# Designing a minibinder for an AraC effector-binding domain

The target is an AraC effector-binding domain-containing protein from the Terrabacteria group.

Target sequence: MTVVTVKFVEPTPTAVVAAVATWAEFPKMWGPMLDSVWSFLRGDAPVGLYKRGHNIMLYKDDVPNVEVGVEVSGSFEPAGHVVASTLPGGLVATASHTGPIAQIGNTHQAVCEWSQANGYRMAGPRWEIYGDPDPSTNHFDVGVFWALVAP

Starting binder: MDKSLFDFFFNSKKFLIIYFWILFSYYRRNGISKEEFKKRFEKFIEDLQEENPDIDVEELYELLEEVYESYE

Folding the sequences together gives this model.
Amino acid sequence: MTVVTVKFVEPTPTAVVAAVATWAEFPKMWGPMLDSVWSFLRGDAPVGLYKRGHNIMLYKDDVPNVEVGVEVSGSFEPAGHVVASTLPGGLVATASHTGPIAQIGNTHQAVCEWSQANGYRMAGPRWEIYGDPDPSTNHFDVGVFWALVAP
Amino acid sequence: MDKSLFDFFFNSKKFLIIYFWILFSYYRRNGISKEEFKKRFEKFIEDLQEENPDIDVEELYELLEEVYESYE
């Protein structure tokens, strides 16, 4: 059962690799992009920059222009392909995906369909914030967010 | 409805890659040895196959071998 909530969120700072992808190519791009960010965070990043940050994927539009990376606590100087960015602030529709990750499309669909049925328009960006795996089960929840046009 | 976006979200191969990279990033962040990572991920693959006997996990084993050789 998917519970969709509408709320305002603050922009969230991120450290990401940004790319222009196709939907066919992105599954193979995602992992190396994330690994590049973690290599930076473990090596050259200011101490404490990522201490509670979760992995994120941001789909900015339908091309898609994407950002893959990690929530961070502040700004930093770009390093190689790793740049400072943000998850959008403003009005969002959101739900927690607690089932198998293979079913995350159901959660995205529920957020989108519920929002449209309730008179909201999608602004374009949507993103995922990945919870930490349970060390005994490897399960993790995913926060699913869709930006809305303000009424 | 954007069919290309939802076709992407419903692609079964994407989810196996997501599992690999999320677990890998978490274990690397927490300093788990590469031997322990391999053990835990192999168990994850085995459990996945028991629950989904028809699933093709070859790409996951290939990623695991590649990462294991480069893991510091």
């Amino acid at each position: 059962m998917t519970v969709v909530t509408v709320k305002f969120v603050e922009p969230t700072p991120t450290a990401v690799v940004a790319a222009v992808a196709t939907w066919a190519e992105f599954p193979k791009m995602w992992g190396p992009m994330l690994d590049s960010v973690w290599s930076f965070l473990r090596g050259d990043a200011p101490v404490g920059l990522y201490k509670r940050g979760h992995n994120i994927m941001l789909y900015k539009d339908d091309v898609p222009n994407v950002e893959v990376g990690v929530e961070v606590s502040g700004s930093f100087e770009p390093a190689g392909h790793v740049v400072a960015s943000t998850l959008p602030g403003g009005l969002v529709a959101t739900a927690s995906h607690t089932g198998p990750i293979a079913q995350i499309g159901n959660t995205h669909q529920a957020v989108c369909e519920w929002s449209q049925a309730n008179g909201y328009r999608m602004a374009g960006p949507r993103w995922e914030i990945y919870g930490d795996p349970d060390p005994s089960t490897n399960h993790f929840d995913v926060g699913v967010f869709w930006a809305l046009v303000a009424p | 409805m954007d069919k290309s976006l939802f076709d992407f979200f419903f692609n079964s191969k994407k989810f196996l890659i997501i599992y690999f990279w999320i677990l890998f990033s978490y274990y690397r962040r927490n300093g788990i040895s590469k031997e322990e990572f391999k053990k835990r991920f192999e168990k994850f693959i085995e459990d996945l196959q028991e629950e989904n006997p028809d699933i093709d996990v070859e790409e996951l084993y290939e990623l695991l071998e590649e990462v294991y050789e480069s893991y510091e």

All structures and outcomes here are computed predictions, not measurements.

## Helices 2 and 3 of the binder

In helix 2, binder K14 has no steady contact, I18 rests on target I101 and Y130, and L23 on target P133 and N138. Do K14M, I18Y and L23T together cost any predicted binding?

Prediction: Yes, binding is lost relative to the starting design, which stays. The candidate has no reliable pose, so neither new contacts nor a culprit can be identified.

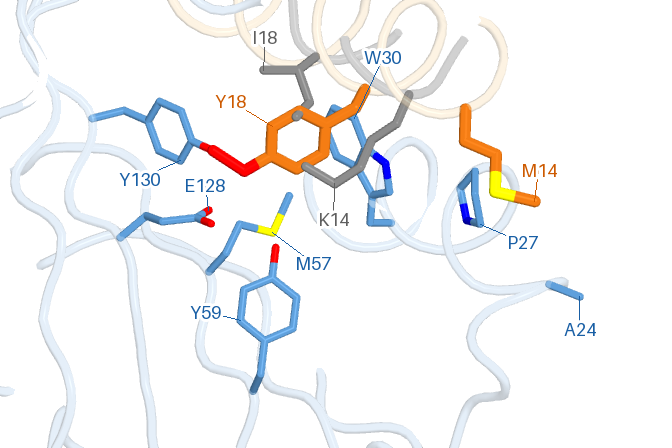
I18Y and K14M near target W30, M57 and Y130, with old side chains gray, new ones orange and target residues blue. Throughout, dashed lines are the polar contacts of just the one model drawn; some don't hold up in repeat predictions, and the text doesn't count them.

Binder F15, in helix 2, lies against target I101, A102 and I104. Real talk, is F15Q bad news for modelled binding?

Prediction: No, binding rises, and F15Q is carried forward. Q15 keeps only I104, while binder Y19 gains a hydrogen bond to the target's N138 backbone and binder L23 reaches target F140. The smaller, polar side chain may let the helix settle better.

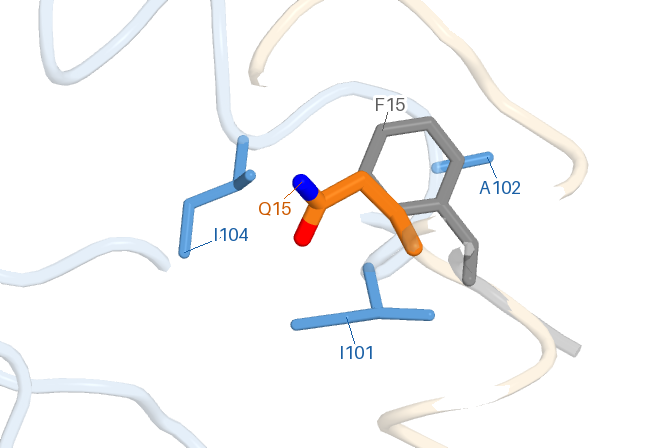
F15Q beside target I101, A102 and I104.

Binder F44, in helix 3, only grazes target N138. Might F44E be expected to bind more poorly than the best design so far?

Prediction: No; binding should be similar, and the change is not kept. E44 hydrogen-bonds to N138, but binder Y19, S25 and R29 lose hydrogen bonds, which may cancel the gain.

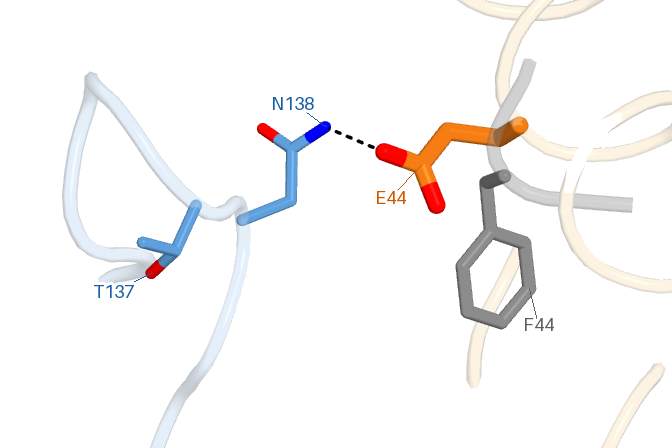
F44E beside target T137 and N138.

## Helix 1 and its surroundings

In helix 1, binder L5 touches target W23, R126 and W146, and F6 covers target H108, Q109, C112 and W146. Binder Y26, in helix 2, meets target D132 and P133. Do L5Y, F6H and Y26W cost predicted binding?

Prediction: Yes, binding falls, and none is kept. W26 adds target P135, but Y5 retains only W23 and H6 has no steady partner. Lost hydrophobic packing on helix 1 is a plausible cause, though the changes are not separated here.

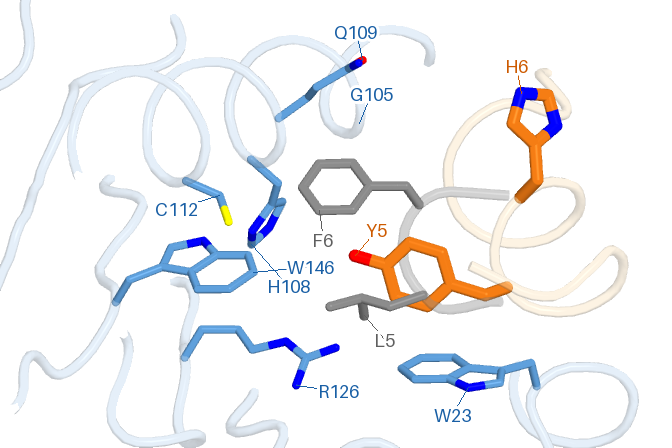
L5Y and F6H near target W23, H108, R126 and W146.

Binder F8, in helix 1, nestles among target W23, F26, P27 and Y59. Real talk, is F8E bad news for modelled binding?

Prediction: Yes, binding suffers badly, and F8 stays. No dependable pose emerges. A charged carboxylate is probably a poor substitute for a ring in this largely aromatic pocket.

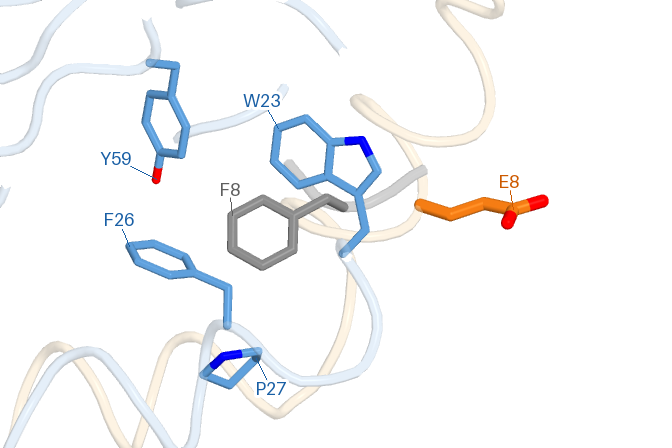
F8E at target W23, F26, P27 and Y59.

Binder L5 touches target W23, R126 and W146, its helix neighbor F10 covers target G105, N106 and Q109, and binder F44 skims target N138. Might L5F, F10E and F44M together be expected to weaken binding?

Prediction: Yes, poorer binding is expected, so the candidate is dropped. F5 adds target Y59 and H108, E10 loses steady contact, and M44 still only skims N138. Losing the F10 ring or crowding position 5 could each contribute.

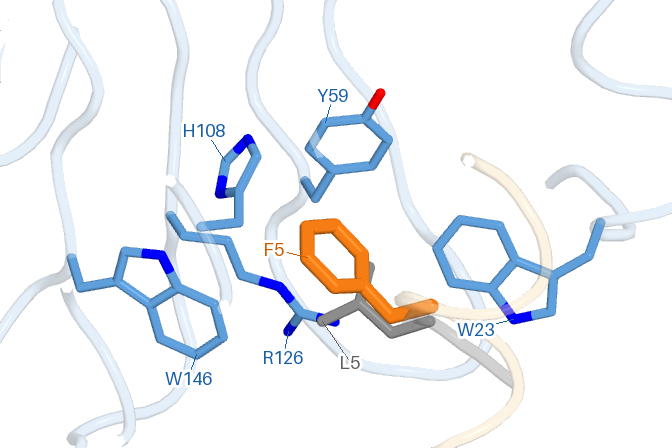
L5F among target W23, Y59, H108, R126 and W146.

Binder F9, in helix 1, touches target Y59 and H108, S12 in helix 2 touches target A102, and S70 in helix 4 has no steady contact. Do F9V, S12P and S70F cost predicted binding?

Prediction: No, the candidate gains binding, and all three are carried forward. V9 lies against target G105 and H108 and forms a backbone-to-backbone hydrogen bond with G105, while binder L5 reaches target Y59. P12 hardly meets A102, and F70 has no steady partner. Valine may allow a closer approach, but no single change can take the credit.

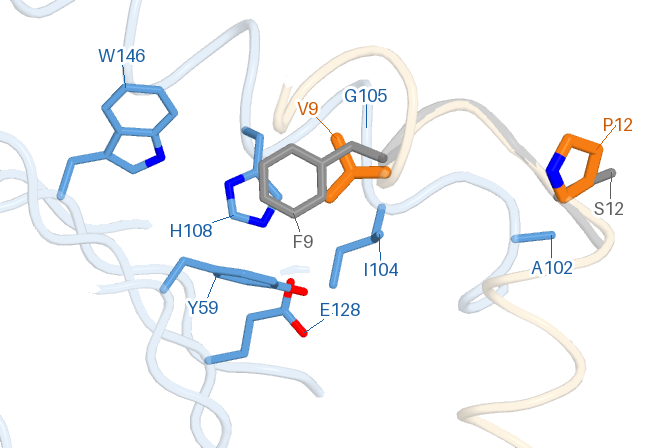
F9V and S12P near target A102, G105 and H108.

## Along helix 2

Binder S25 hydrogen-bonds to target W38. Real talk, is S25F bad news for modelled binding?

Prediction: Yes, binding suffers, and serine stays. F25 spreads over target W30, G31, L34, D35 and W38, but the hydrogen bond goes and binder I18 leaves target M57. The site seems to suit a small polar group better than a bulky ring.

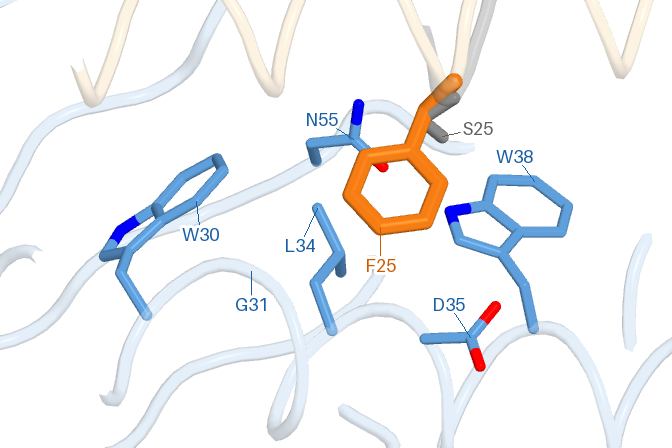
S25F near target W30, L34, D35 and W38.

Binder I22 sits among target W30, Y130 and F140. Might the I22Y variant be expected to bind more poorly?

Prediction: Yes, much poorer binding is expected, and it is dropped. Y22 keeps those partners, adds target N55 and P133, and hydrogen-bonds to the target's G131 backbone. However, binder Y19 and L23 lose their contacts with target N138, suggesting that the long ring displaces its neighbors.

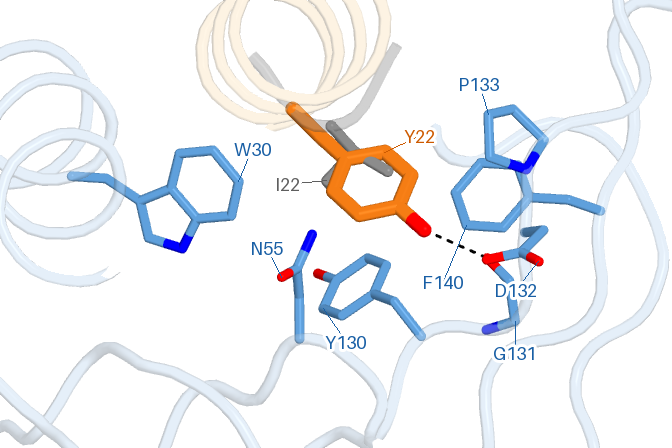
I22Y among target W30, Y130, G131 and F140.

Starting again from binder I22, against target W30, Y130 and F140, does I22H cost predicted binding?

Prediction: No cost; binding holds, though isoleucine stays. H22 gives up W30 but hydrogen-bonds to target N55 and the G131 backbone. Since tyrosine also bonds to G131, histidine's smaller size may be why it is tolerated.

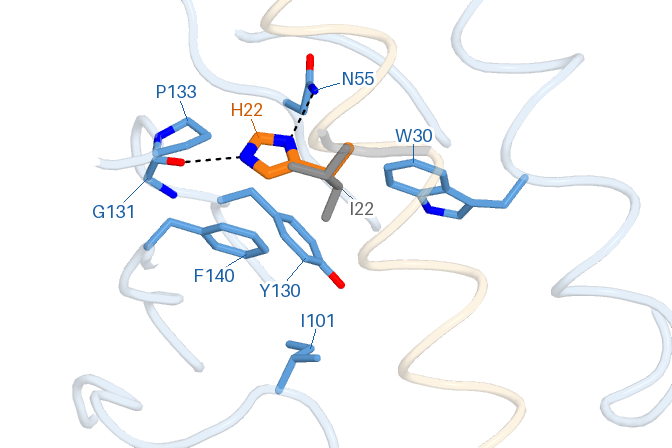
I22H near target N55, Y130, G131 and F140.

Binder Y19 rests on target I101 and F140 and hydrogen-bonds to the N138 backbone. Real talk, is Y19W bad news for modelled binding?

Prediction: No, it's neutral news, and the change is not kept. W19 retains the packing without the hydrogen bond, so aromatic cover may matter most here.

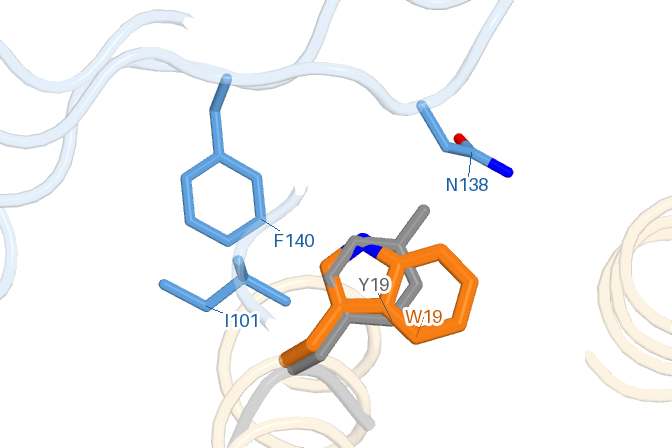
Y19W beside target I101, N138 and F140.

## Terminal loops and the two binding helices

Binder D2, in the opening loop, touches target W23, and F6 covers target H108, Q109, C112 and W146. Binder R28, in helix 2, forms a salt bridge with target D35 near the like-charged R42. Might D2G, F6A and R28N be expected to weaken binding?

Prediction: Yes, poorer binding is expected, and none is kept. G2 and A6 have no steady contacts, and N28 merely brushes R42. Binder M1 moves onto target H108, Q109 and C112, apparently without making up for the lost ring and salt bridge.

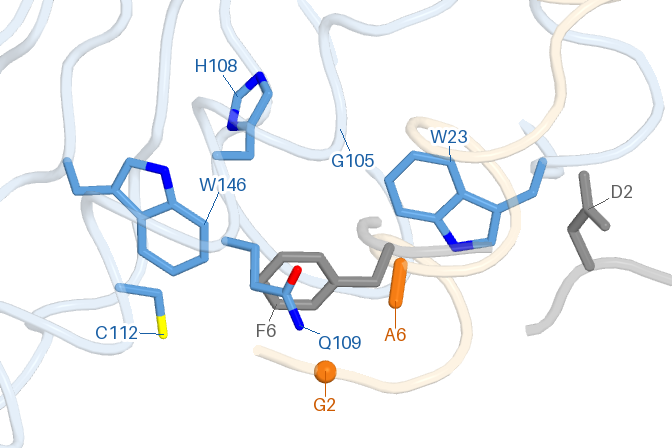
F6A and D2G near target W23, H108, C112 and W146.

Binder Y26 now rests on target P133. Does Y26W alone cost predicted binding?

Prediction: No cost; binding holds, and tyrosine stays. W26 touches target D132 and P133, so this loop seems to accept either ring. That points toward L5Y or F6H as the source of the earlier loss, although the background has since changed.

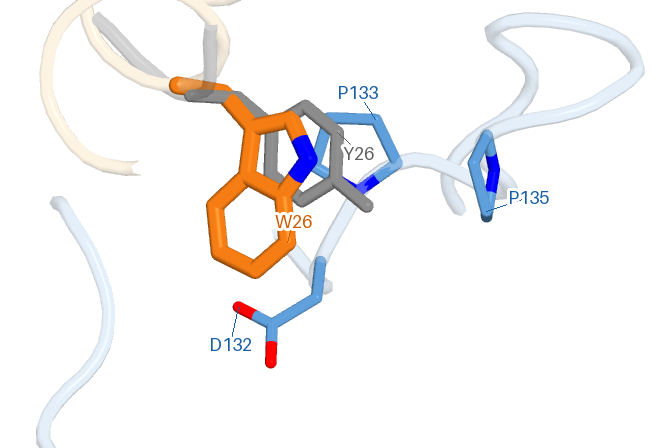
Y26W beside target D132, P133 and P135.

Binder Y71, in the closing loop, leans on target D35. Real talk, is Y71V bad news for modelled binding?

Prediction: Yes, binding suffers, so Y71 stays. V71 makes no steady contact, and binder I18 and L23 lose target M57 and F140, respectively. Valine is probably too short to support this edge.

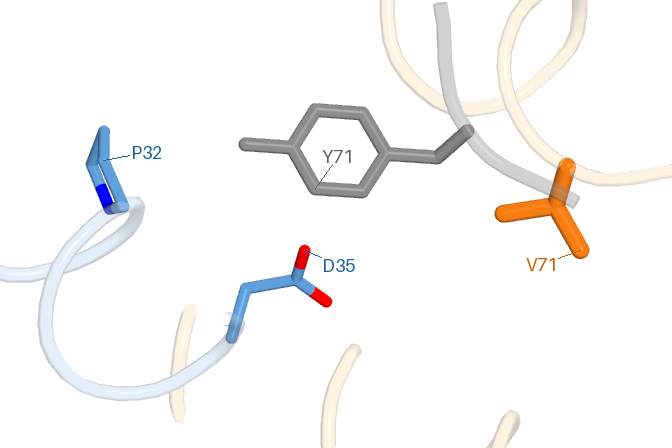
Y71V near target P32 and D35.

Binder D2 touches target W23, F8 fills the pocket of target W23, F26, P27 and Y59, and I18 now meets target W30 and M57. Might D2E, F8Q and I18T be expected to weaken binding?

Prediction: Yes, far poorer binding is expected, and the candidate is dropped. Its pose is too uncertain to give contacts. The result echoes F8E and fits a need for a nonpolar ring at position 8, though the other changes may contribute.

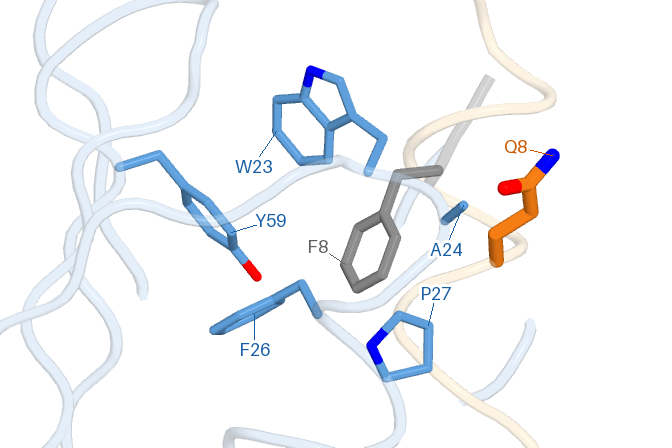
F8Q at target W23, F26, P27 and Y59.

Binder W21, in helix 2, lies over target W30 and G31. Does W21M cost predicted binding?

Prediction: Yes, a great deal is lost, and W21 stays. M21 touches the same residues, and only binder D2's contact with target W23 disappears, so the contacts do not explain the size of the drop. Tryptophan's broad, rigid face may be what counts.

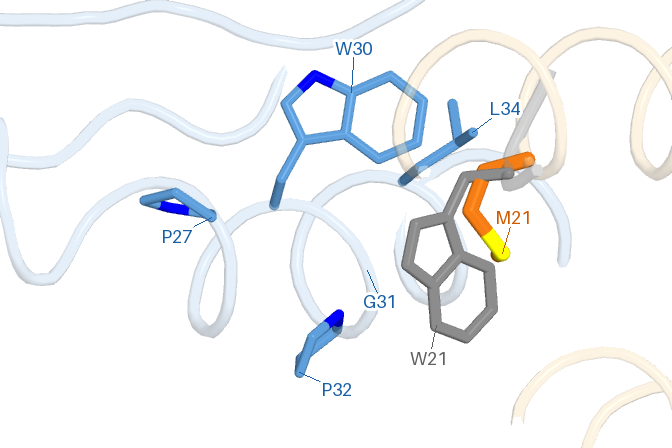
W21M beside target W30, G31 and P32.

## Helices 1 and 3

Binder S4, at the start of helix 1, only brushes target W23. Real talk, is S4G bad news for modelled binding?

Prediction: No, binding rises, and S4G is carried forward. G4 still only brushes W23, but binder D2 leaves that residue to touch target W146 and form a salt bridge with R126, despite nearing the like-charged D62. Glycine's flexibility may permit this rearrangement.

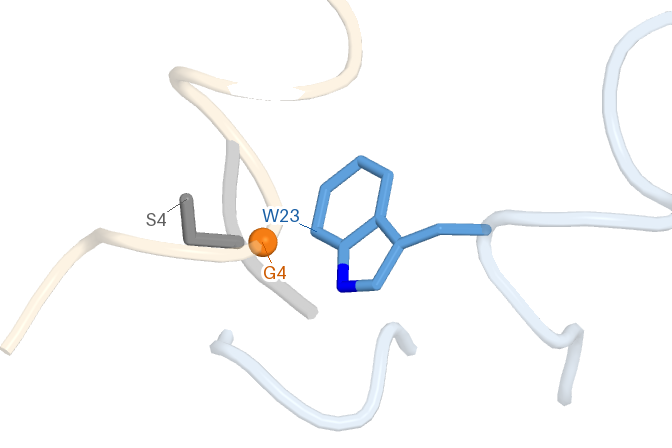
S4G beside target W23.

Binder F44 now has no steady target contact. Might F44E be expected to bind more poorly in this setting?

Prediction: Yes, poorer binding is expected, and F44 stays. E44 scarcely reaches target N138, binder L23 and Y27 lose their contacts with it, and binder R40 loses its hydrogen bond to the target's P135 backbone. The same change was neutral earlier, when E44 bonded to N138, so its effect seems to depend on context.

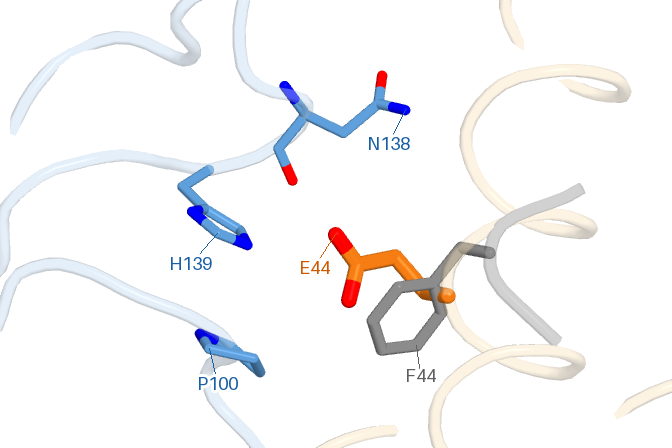
F44E near target N138 and H139, with the old binder laid onto the new pose.

Binder L5 sits among target W23, Y59, R126 and W146. Does L5F alone cost predicted binding?

Prediction: Yes, binding is lost, and leucine stays. F5 adds target H108, but binder D2 loses target W146 and presses against D62. A ring may crowd this site, which fits the earlier candidates carrying L5Y or L5F.

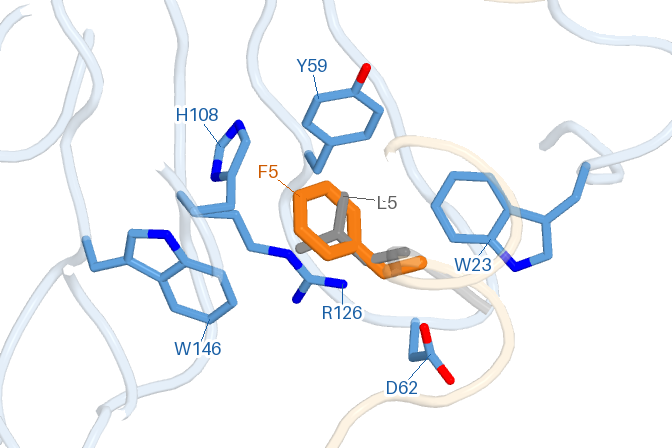
L5F among target W23, Y59, D62, R126 and W146.

## The whole interface

The best design overall carries S4G, F9V, S12P, F15Q and S70F. It is predicted to bind far better than the starting design, and its modelled interface is confident.

Final binder: MDKGLFDFVFNPKKQLIIYFWILFSYYRRNGISKEEFKKRFEKFIEDLQEENPDIDVEELYELLEEVYEFYE

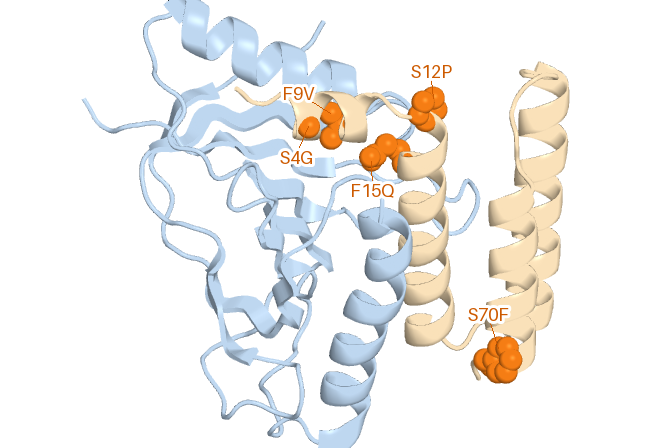
The final complex, with the target pale blue, the binder pale orange and side chains that differ from the start as orange spheres.

What does this target want from a binder?

On helix 1, the predictions favor F8 in the pocket of target W23, F26, P27 and Y59, with leucine rather than a ring at position 5. Glycine at 4 is favored, perhaps because it lets binder D2 pair with target R126. Phenylalanines at 6 and 10 and valine at 9 also look suitable along the target's G105–C112 helix, though that evidence comes from combined changes.

On helix 2, they favor W21 over target W30 and G31, isoleucine or histidine at 22, a small hydrogen-bonding serine at 25, and glutamine over phenylalanine at 15. Tyrosine and tryptophan both serve at 19 and 26. Binder R28 and R29 form salt bridges with target D35 and D132, and Y71 supports the edge at D35.

The predictions argue against polar replacements for F8, methionine at 21, tyrosine at 22, phenylalanine at 25 and valine at 71, and glutamate at 44 offers no gain. Extra contacts at one position are a poor guide when they come at the expense of its neighbors.